Target, an N-(5'-phosphoribosyl)anthranilate isomerase from Planctomycetota: MFRVKICGVRLKSDVEAVGQSGADAIGLNFFPPSIRYVDPAEAATRELSELARSLGLIRIGVFVNETPLKIAEVVANVGLDAVQLHGDETIESAAGVSGRKLRAIKLPTGTLSVTQIDAACRPWIDAGYHVLFDADAGAAHGGSGKTLDWPSIASWAARSPSASWTLAGGLTPDNVSEAIRASSAQSVDTASGVESPKGTKSTDLIRRFSRVMRAWPGSTHGK

Starting binder, a nanobody: EVQLVESGGGLVQPGGSLTLSCAASGSISSFDSFAWYRQAPGKKRELVAGIHFEGRTHYMDSVKGRFTISRDNAKNSVYLQMNSLRAEDTAVYYCAAIWDDSGVRIYWGQGTLVTVSS

Predicted complex (target, then binder):
Amino acid sequence: MFRVKICGVRLKSDVEAVGQSGADAIGLNFFPPSIRYVDPAEAATRELSELARSLGLIRIGVFVNETPLKIAEVVANVGLDAVQLHGDETIESAAGVSGRKLRAIKLPTGTLSVTQIDAACRPWIDAGYHVLFDADAGAAHGGSGKTLDWPSIASWAARSPSASWTLAGGLTPDNVSEAIRASSAQSVDTASGVESPKGTKSTDLIRRFSRVMRAWPGSTHGK
Amino acid sequence: EVQLVESGGGLVQPGGSLTLSCAASGSISSFDSFAWYRQAPGKKRELVAGIHFEGRTHYMDSVKGRFTISRDNAKNSVYLQMNSLRAEDTAVYYCAAIWDDSGVRIYWGQGTLVTVSS
Repeated sequence: MFRVKICGVRLKSDVEAVGQSGADAIGLNFFPPSIRYVDPAEAATRELSELARSLGLIRIGVFVNETPLKIAEVVANVGLDAVQLHGDETIESAAGVSGRKLRAIKLPTGTLSVTQIDAACRPWIDAGYHVLFDADAGAAHGGSGKTLDWPSIASWAARSPSASWTLAGGLTPDNVSEAIRASSAQSVDTASGVESPKGTKSTDLIRRFSRVMRAWPGSTHGK
Repeated sequence: EVQLVESGGGLVQPGGSLTLSCAASGSISSFDSFAWYRQAPGKKRELVAGIHFEGRTHYMDSVKGRFTISRDNAKNSVYLQMNSLRAEDTAVYYCAAIWDDSGVRIYWGQGTLVTVSS
């Protein structure tokens, strides 16, 4: 799918910073309560998508509890390469979603077992989804900073070599290299980890985060 | 854990008004946004209105101009002023707190029933 995704971009300058960083994907957030929301009906949103396309970036739309029909409308109108389901969707409610698709799997930040990880993601993998492991800090709200059990994800991945997956959940320029090493991830995602303050992308943090692209020599977009 | 308690629901005639309140057990300024959702019988829960911590608002098309979401940080409360109510506004209304860091998380209240009937 991609090696480095910067999620929640809102401004042309954000998209330009991602393109210059060597990252290969952006996330556009279509959930109105999100601080990173972009309105799919506005011309400015289509302009962000066209800019991203012109820079060779994979454009991923983030949806929370949205219908397959509305998702398809946004994909066509904005111009998206893939969709990411980040809410309480089930296999059944998501059945009409077509094309390249990601499912966020919210895992607790404490110790995990391989069985727990597999149970959470297996139905989605079997339905053809690329899975994205995200941290669920439980009752923590407002910047817990906690991360996932990376070694346990590595153990799960060793037993699921054909699975398509991305590591997310509290990744920052300071921890992403260790996260990759400890989890064996070949794909990473961040949103707030490259913002200062929260909701405002930082060109410097995006550049620093995306340096992990050097850890994967010869990587290309869309693989 | 945050607890959200909705109140203010009830029976109202078409064209009438109601104010829904949502009281939070913790500081509402620590969340990214709050929202009101509704679920009519046999239908999926849908977003009605949202308000970000900076005050930016969002409304579903069918309620624009009729509903107003607001927040009062001192009272740890979020409100939905509903005017010009219609039969199709009949639903259970849920307060939601949204935290959006590496991904979106939604924390739900228990709901309050609004019935619009003559």

The site is built largely from loops. On one side, the target's Phe31, Pro32, Pro33, Ile35 and Val64 offer nonpolar surface, while Arg36 and Lys198 supply positive charge. Elsewhere the target presents an acidic pair, Asp134 and Asp136, a glycine-rich loop around His141, and a group of small residues including Gly169, Gly170, Ala191 and Ser192.

The nanobody, numbered sequentially rather than by an antibody scheme, engages this site mainly through CDR3. Each candidate carries replacements made on the best design so far, the incumbent, and is compared with it. All structures and outcomes here come from computational prediction, and none has been measured.

The first candidate combines D32R in CDR1 with D100Y in CDR3 and ranks far worse than the start. In the incumbent, the binder's Asp32 forms a salt bridge with target Lys198, and its Asp100 forms another with target Arg36. The candidate cannot be placed reliably, so its contacts are unknown. Removing both acids and bringing an arginine toward a basic patch plausibly spoils the charge match.

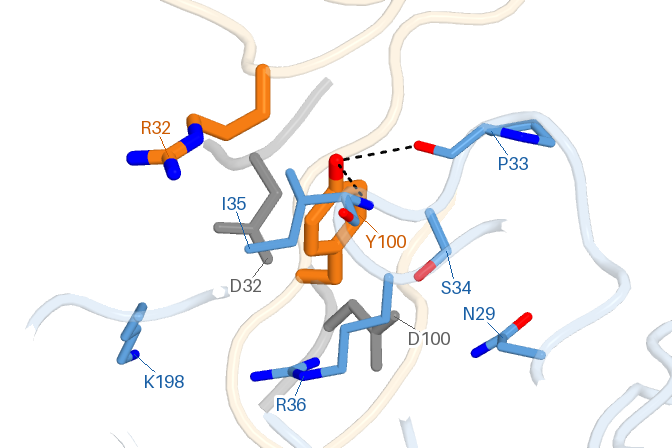
D100Y and D32R near target Ser34, Ile35, Arg36 and Lys198, with old side chains gray, new ones orange and target residues blue. Dashes in these pictures mark polar contacts in a single prediction; only those that persist from model to model count as bonds in the text.

D101T with V104T, both in CDR3, is predicted to destabilize the complex. Binder Thr101 still reaches target Ser192 but lacks the aspartate's backbone hydrogen bond to Arg36. Binder Thr104 stays against target Phe31 and loses Val64, as might be expected when a hydroxyl replaces a methyl on a nonpolar surface. The neighboring binder Arg105 also loses its salt bridge to target Asp134.

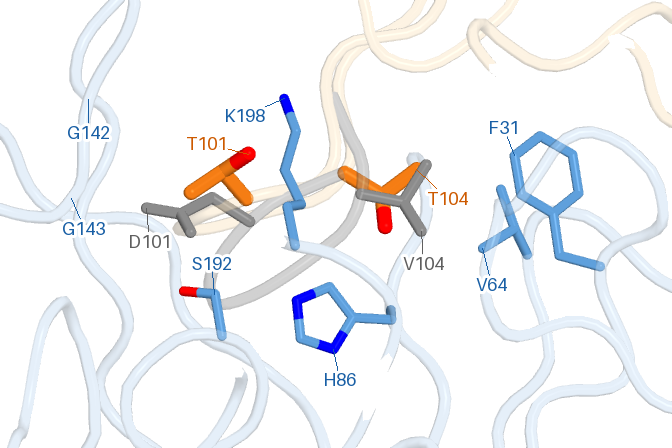
D101T and V104T with target Phe31, Val64, His86 and Ser192.

Pairing F31A in CDR1 with D101Y gives a candidate that ranks worse. The binder's own Phe31 rests on target His141, and alanine keeps no lasting contact. The new tyrosine lies along target Gly143 to Gly145, Ser192 and Lys198, but without the aspartate's hydrogen bonds. The added packing apparently does not repay these losses.

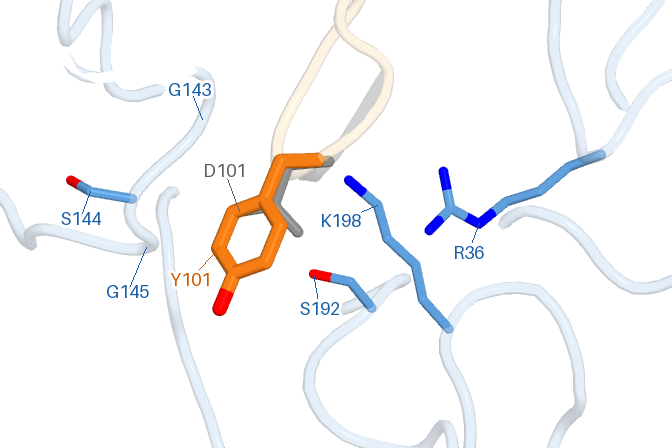
D101Y beside target Arg36, Gly143, Ser144, Gly145 and Ser192.

With S30D in CDR1 and R105T in CDR3, the ranking is essentially unchanged, and the incumbent stays. Binder position 30 gives up a hydrogen bond to target His141. Binder Arg105 bridges to target Asp134 and Asp136, whereas the short threonine only grazes Asp136 and Ala137. Those salt bridges may be worth less than they appear, or new contacts from binder Asp100 to target Ser34 and Ile35 may compensate.

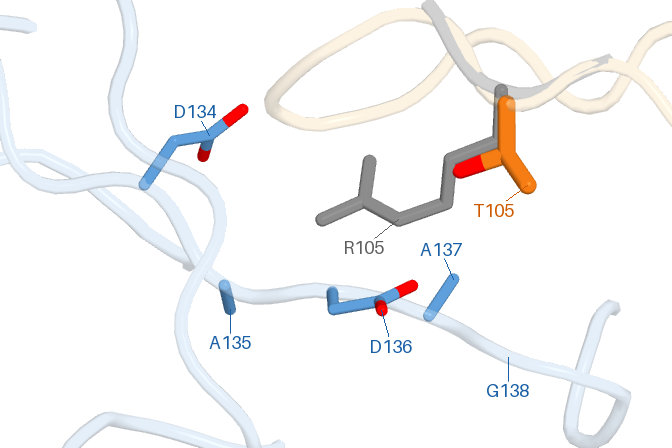
R105T facing the target stretch from Asp134 to Gly138.

R56F in CDR2 and I106W in CDR3 are together predicted to destabilize the complex severely. In the incumbent, binder Arg56 has no persistent partner, and Ile106 lies against target Phe31. No dependable binding geometry emerges for the candidate. Tryptophan may be too bulky for the isoleucine's place, but there are no contacts from which to assign the cause.

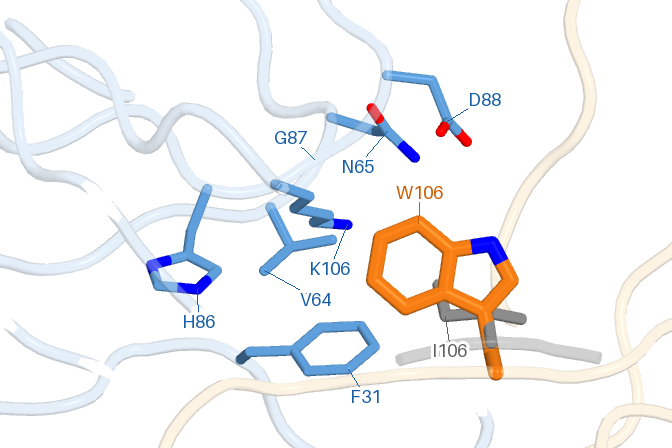
I106W among target Phe31, Val64, Asn65, His86 and Asp88.

A candidate carrying W99R and D100E in CDR3 ranks about level with the incumbent and is not adopted. Binder Arg99 keeps the tryptophan's contact with target His141 but not with Gly142. Binder Glu100, one methylene longer than aspartate, preserves the salt bridge to target Arg36 and the hydrogen bond to Ser34, and also reaches the Ile35 backbone. Either acid seems to fit here.

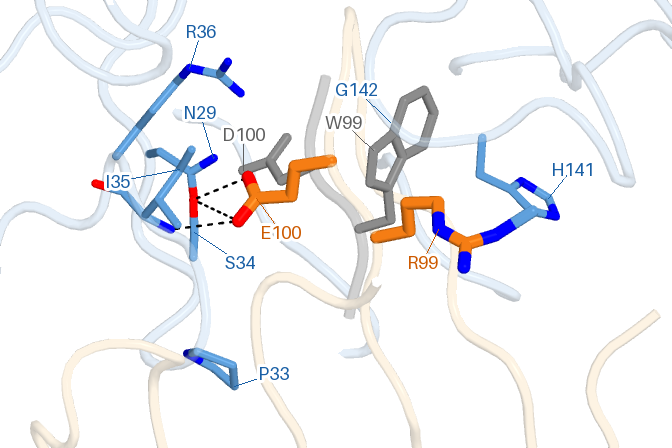
D100E and W99R with target Ser34, Ile35, Arg36, His141 and Gly142.

F31V, together with G103L in CDR3, ranks worse. Like alanine before it, valine at binder position 31 loses touch with target His141. Leucine packs against target Lys106, Asp134 and Asp136, where glycine made little contact, and binder Asp101 loses its hydrogen bond to target Ser192. Covering charged groups with hydrocarbon may be costly, though that effect cannot be separated from the loss of the aromatic ring.

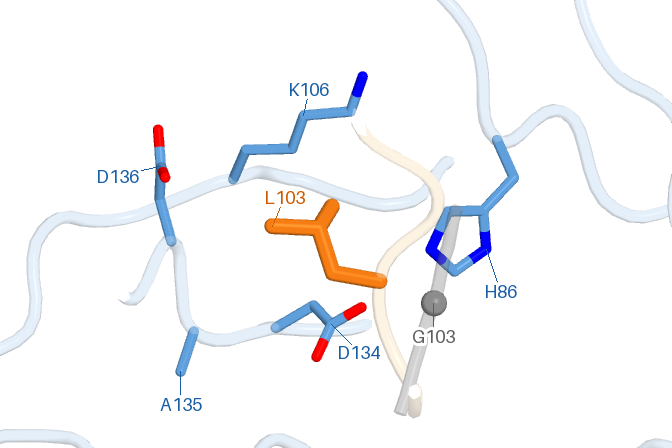
G103L beside target His86, Lys106, Asp134 and Asp136.

Combining D32K with D100W produces a much worse ranking. These replacements remove the binder carboxylates that pair with target Lys198 and Arg36, and the modelled complex is too uncertain for new contacts to be read. The pattern echoes the first candidate, with a cation at binder position 32 and an aromatic ring at 100, and again suggests that this basic patch prefers acidic partners.

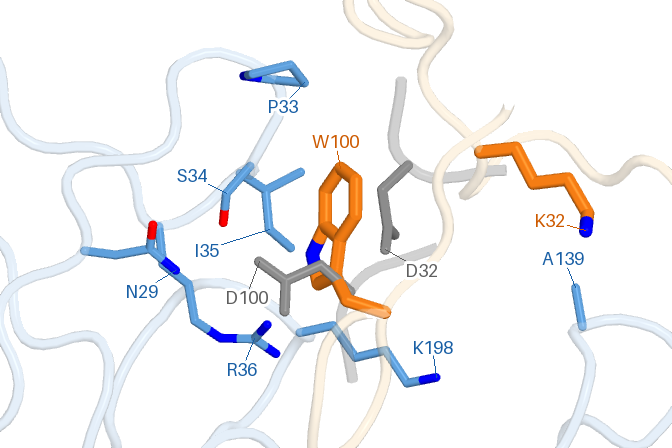
D100W and D32K near target Ser34, Ile35, Arg36 and Lys198.

The CDR3 replacements D100E and S102D are predicted to stabilize the complex, and this candidate becomes the incumbent. Binder Glu100 repeats its contacts with target Ser34, Ile35 and Arg36. At binder position 102, serine bonds to target Asp134 and touches Gly169. Aspartate instead hydrogen-bonds to the target backbone at Gly170, Ala191 and Ser192, and to the Ser192 side chain.

Backbone amides and a hydroxyl can cradle a carboxylate, replacing the water it sheds on binding. Since D100E brought no gain alongside W99R, Asp102 is a plausible source of the improvement, but neither replacement is tested alone.

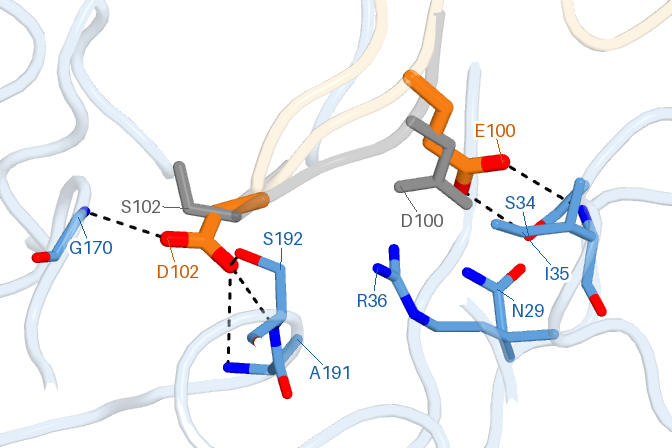
S102D and D100E with target Ser34, Arg36, Gly170, Ala191 and Ser192.

With H52V and H58Y in CDR2, the candidate ranks better and takes over as the incumbent. Binder His52 lies against target Ile35, whereas valine settles on Pro33. At binder position 58, tyrosine keeps the histidine's contact with target Pro32. Proline rings make good partners for aliphatic and aromatic side chains, so the pair may offer a closer nonpolar match. Two contacts gained elsewhere could also contribute: binder Arg56 now rests on target Tyr37, and binder Tyr107 on target Ala139.

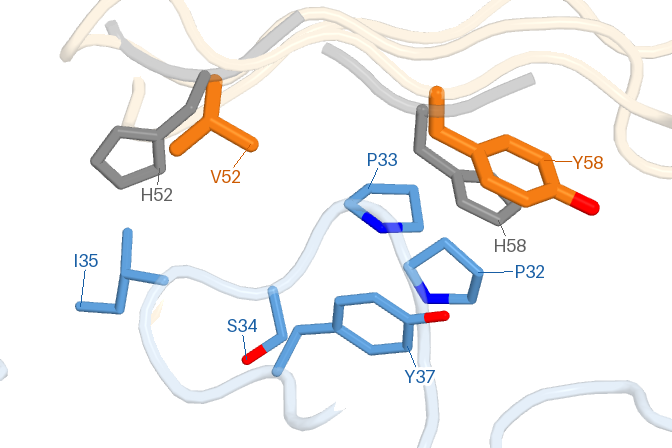
H52V and H58Y beside target Pro32, Pro33, Ile35 and Tyr37.

I98W and D101Y, both in CDR3, are predicted to destabilize the complex greatly. Binder Trp98 touches the same target residues as isoleucine, Phe31 and Pro33, so its extra bulk finds no new partner. Binder Tyr101 keeps the backbone bond to target Arg36 and spreads along His141 to Gly143. Meanwhile binder Ser33, Arg56 and Trp99 each lose a packing contact. The two large rings may crowd their neighbors out of position, although the contacts hardly account for so large a drop.

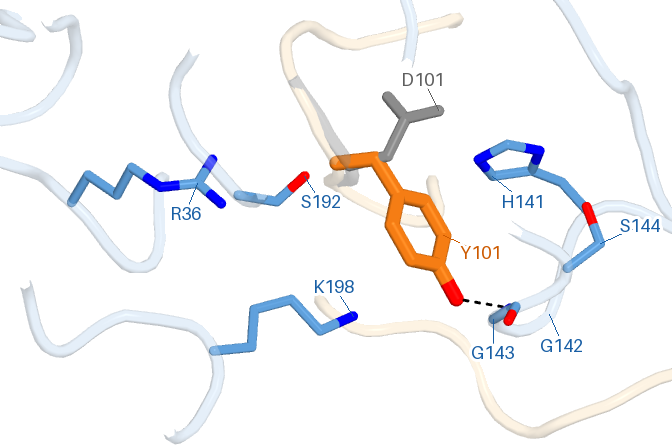
D101Y with target Arg36, His141, Gly142 and Gly143.

The candidate with E100F and R105Y ranks far worse. Binder Phe100 packs along target Phe31 and Pro33 to Ile35, but cannot make the glutamate's salt bridge to Arg36 or its hydrogen bonds to Ser34 and Ile35. Binder Tyr105 retains contact with target Ala135 and Asp136 while giving up both of the arginine's salt bridges. Because an earlier candidate lost those bridges with little effect, position 100 is the likelier cause.

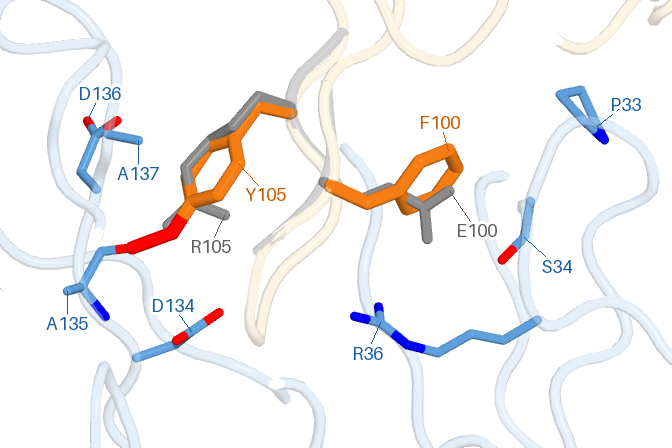
E100F and R105Y with target Pro33, Ser34, Arg36, Asp134 and Asp136.

Introducing D102H and G103H is predicted to destabilize the complex. Both histidines hydrogen-bond to target Asp134 and the Ala135 backbone, and binder His103 also packs against target His86 and Lys106, far more contact than glycine makes. Binder His102 still reaches target Gly170, but the aspartate's bonds to Ala191 and Ser192 are gone. The new contacts appear to be a poor exchange for a well-seated carboxylate and a flexible glycine.

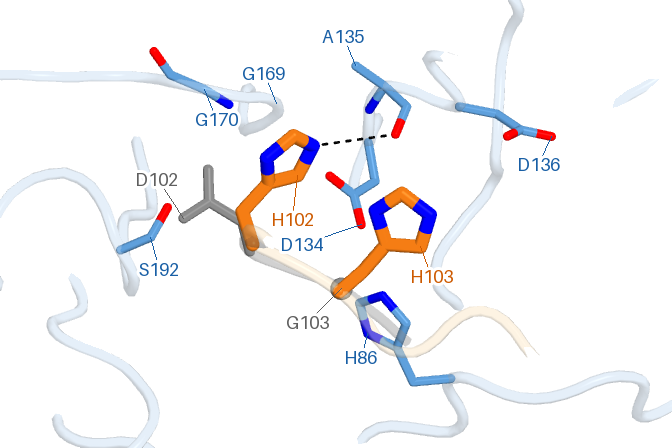
D102H and G103H among target His86, Asp134, Ala135, Gly170 and Ser192.

R56I with D102A ranks much worse than the incumbent. Binder Arg56, without a steady partner in the starting design, by now hydrogen-bonds to the backbone of target Pro32 and Ser34 and lies on Tyr37. Isoleucine maintains none of this. Binder Ala102 merely touches target Gly169, losing the aspartate's whole hydrogen-bond network. Two polar anchors disappear at once, and either or both could explain the result.

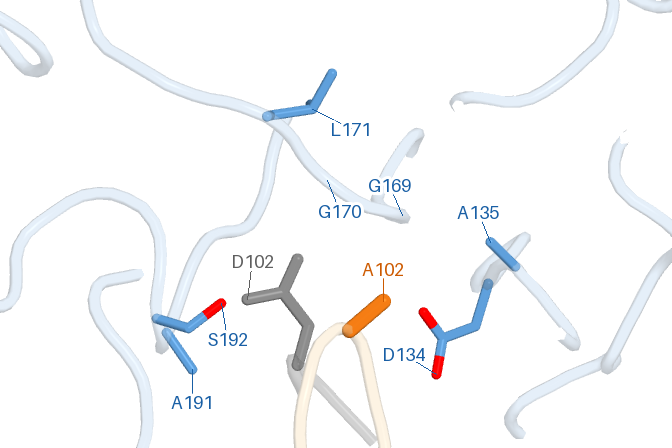
D102A facing target Gly169, Gly170, Ala191 and Ser192.

Together, W99E and E100W are predicted to destabilize the complex. Binder Trp99 covers target Gly142 and Gly143, where glutamate finds no lasting hold. Binder Trp100 packs widely, against target Asn29, Phe31, Val62, Val64 and His86, but lacks the salt bridge to Arg36 and the bond to Ser34. Binder Leu47 and Val52 also lose contacts with the target prolines. Moving the acid one place along the loop does not seem to preserve its role.

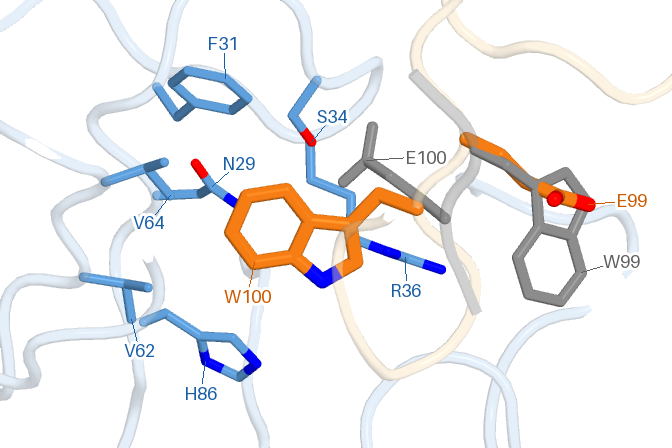
E100W and W99E with target Asn29, Phe31, Arg36, Val64 and His86.

Y58E and V104Y leave the ranking about where it was, and the incumbent is retained. Binder Glu58 keeps the tyrosine's contact with target Pro32 and adds Tyr37, but comes near the like charge of Asp39. Binder Tyr104 preserves the valine's packing against target Phe31 and Val64, extends to Ser34 and His86, and hydrogen-bonds to Asn29. There appears to be room for a ring at 104. Both replacements may be neutral, or a gain at one may cancel a loss at the other.

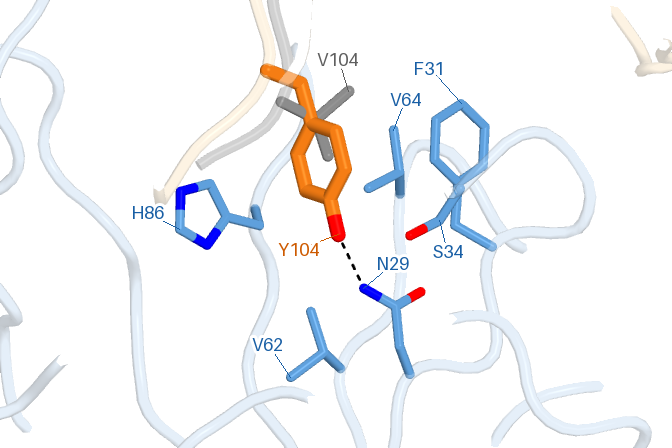
V104Y among target Asn29, Phe31, Ser34, Val64 and His86.

A candidate bearing I98L and E100L ranks worse. Binder Leu98 keeps the isoleucine's contact with target Pro33 but loses Phe31. Binder Leu100 lies against target Phe31, Pro33 and Ser34, without the glutamate's side-chain bonds. The nanobody shifts on the site, its Asp101 takes up a salt bridge to target Arg36, and its Leu47 and Val52 lose proline contacts. As with phenylalanine and tryptophan, nonpolar packing at position 100 seems unable to stand in for the acid.

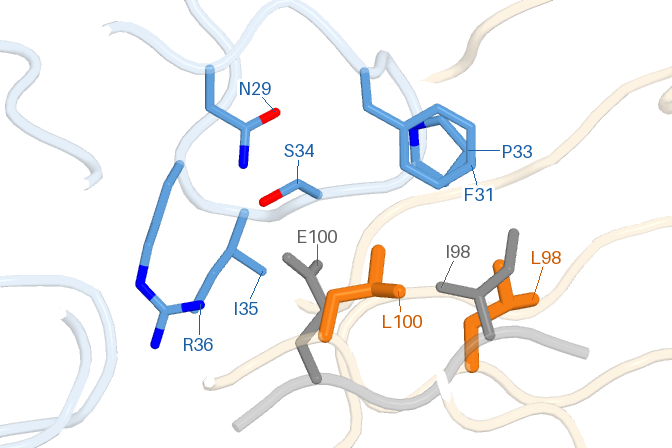
E100L and I98L beside target Phe31, Pro33, Ser34 and Arg36.

The best design overall carries H52V, H58Y, D100E and S102D. It ranks far better than the start, and its interface is predicted with confidence.

Final binder: EVQLVESGGGLVQPGGSLTLSCAASGSISSFDSFAWYRQAPGKKRELVAGIVFEGRTYYMDSVKGRFTISRDNAKNSVYLQMNSLRAEDTAVYYCAAIWEDDGVRIYWGQGTLVTVSS

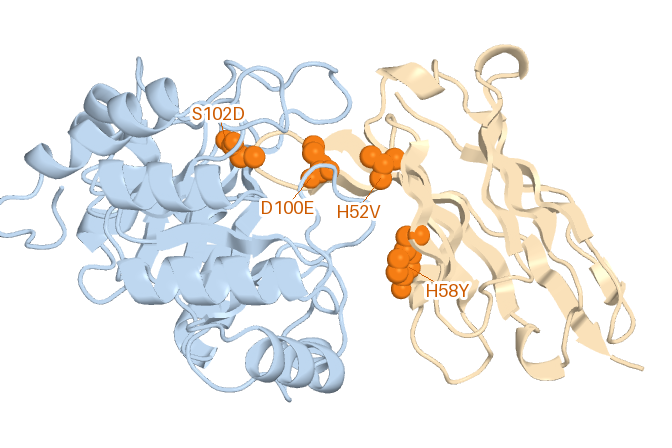
The whole final complex, with the target pale blue, the binder pale orange and the side chains that differ from the start as orange spheres.

Against this target, the predictions favor a binder with well-placed acids. Position 100 needs glutamate or aspartate to engage target Arg36 and Ser34, and position 102 does best with an aspartate held by target Gly170, Ala191 and Ser192. Binder Asp32, paired with target Lys198, and binder Asp101 also seem worth keeping, though every replacement here comes in a pair and individual roles are inferred.

Around these acids, the predictions favor nonpolar cover for target Phe31, Pro32, Pro33 and Val64, supplied by binder Leu47, Val52, Tyr58, Ile98 and Val104, with binder Arg56 bonding to the adjacent target backbone. The binder appears to have some latitude for arginine at 99, tyrosine at 104 and threonine at 105.

The changes to avoid are those found in the poorer candidates: a cation at binder position 32, hydrophobic or aromatic residues at 56 or 100, loss of the acid at 101 or 102, a smaller residue in place of the ring at 31, bulk at 103, and tryptophan at 98 or 106. In these predictions, extra packing does not make up for losing a carboxylate that the target already holds well.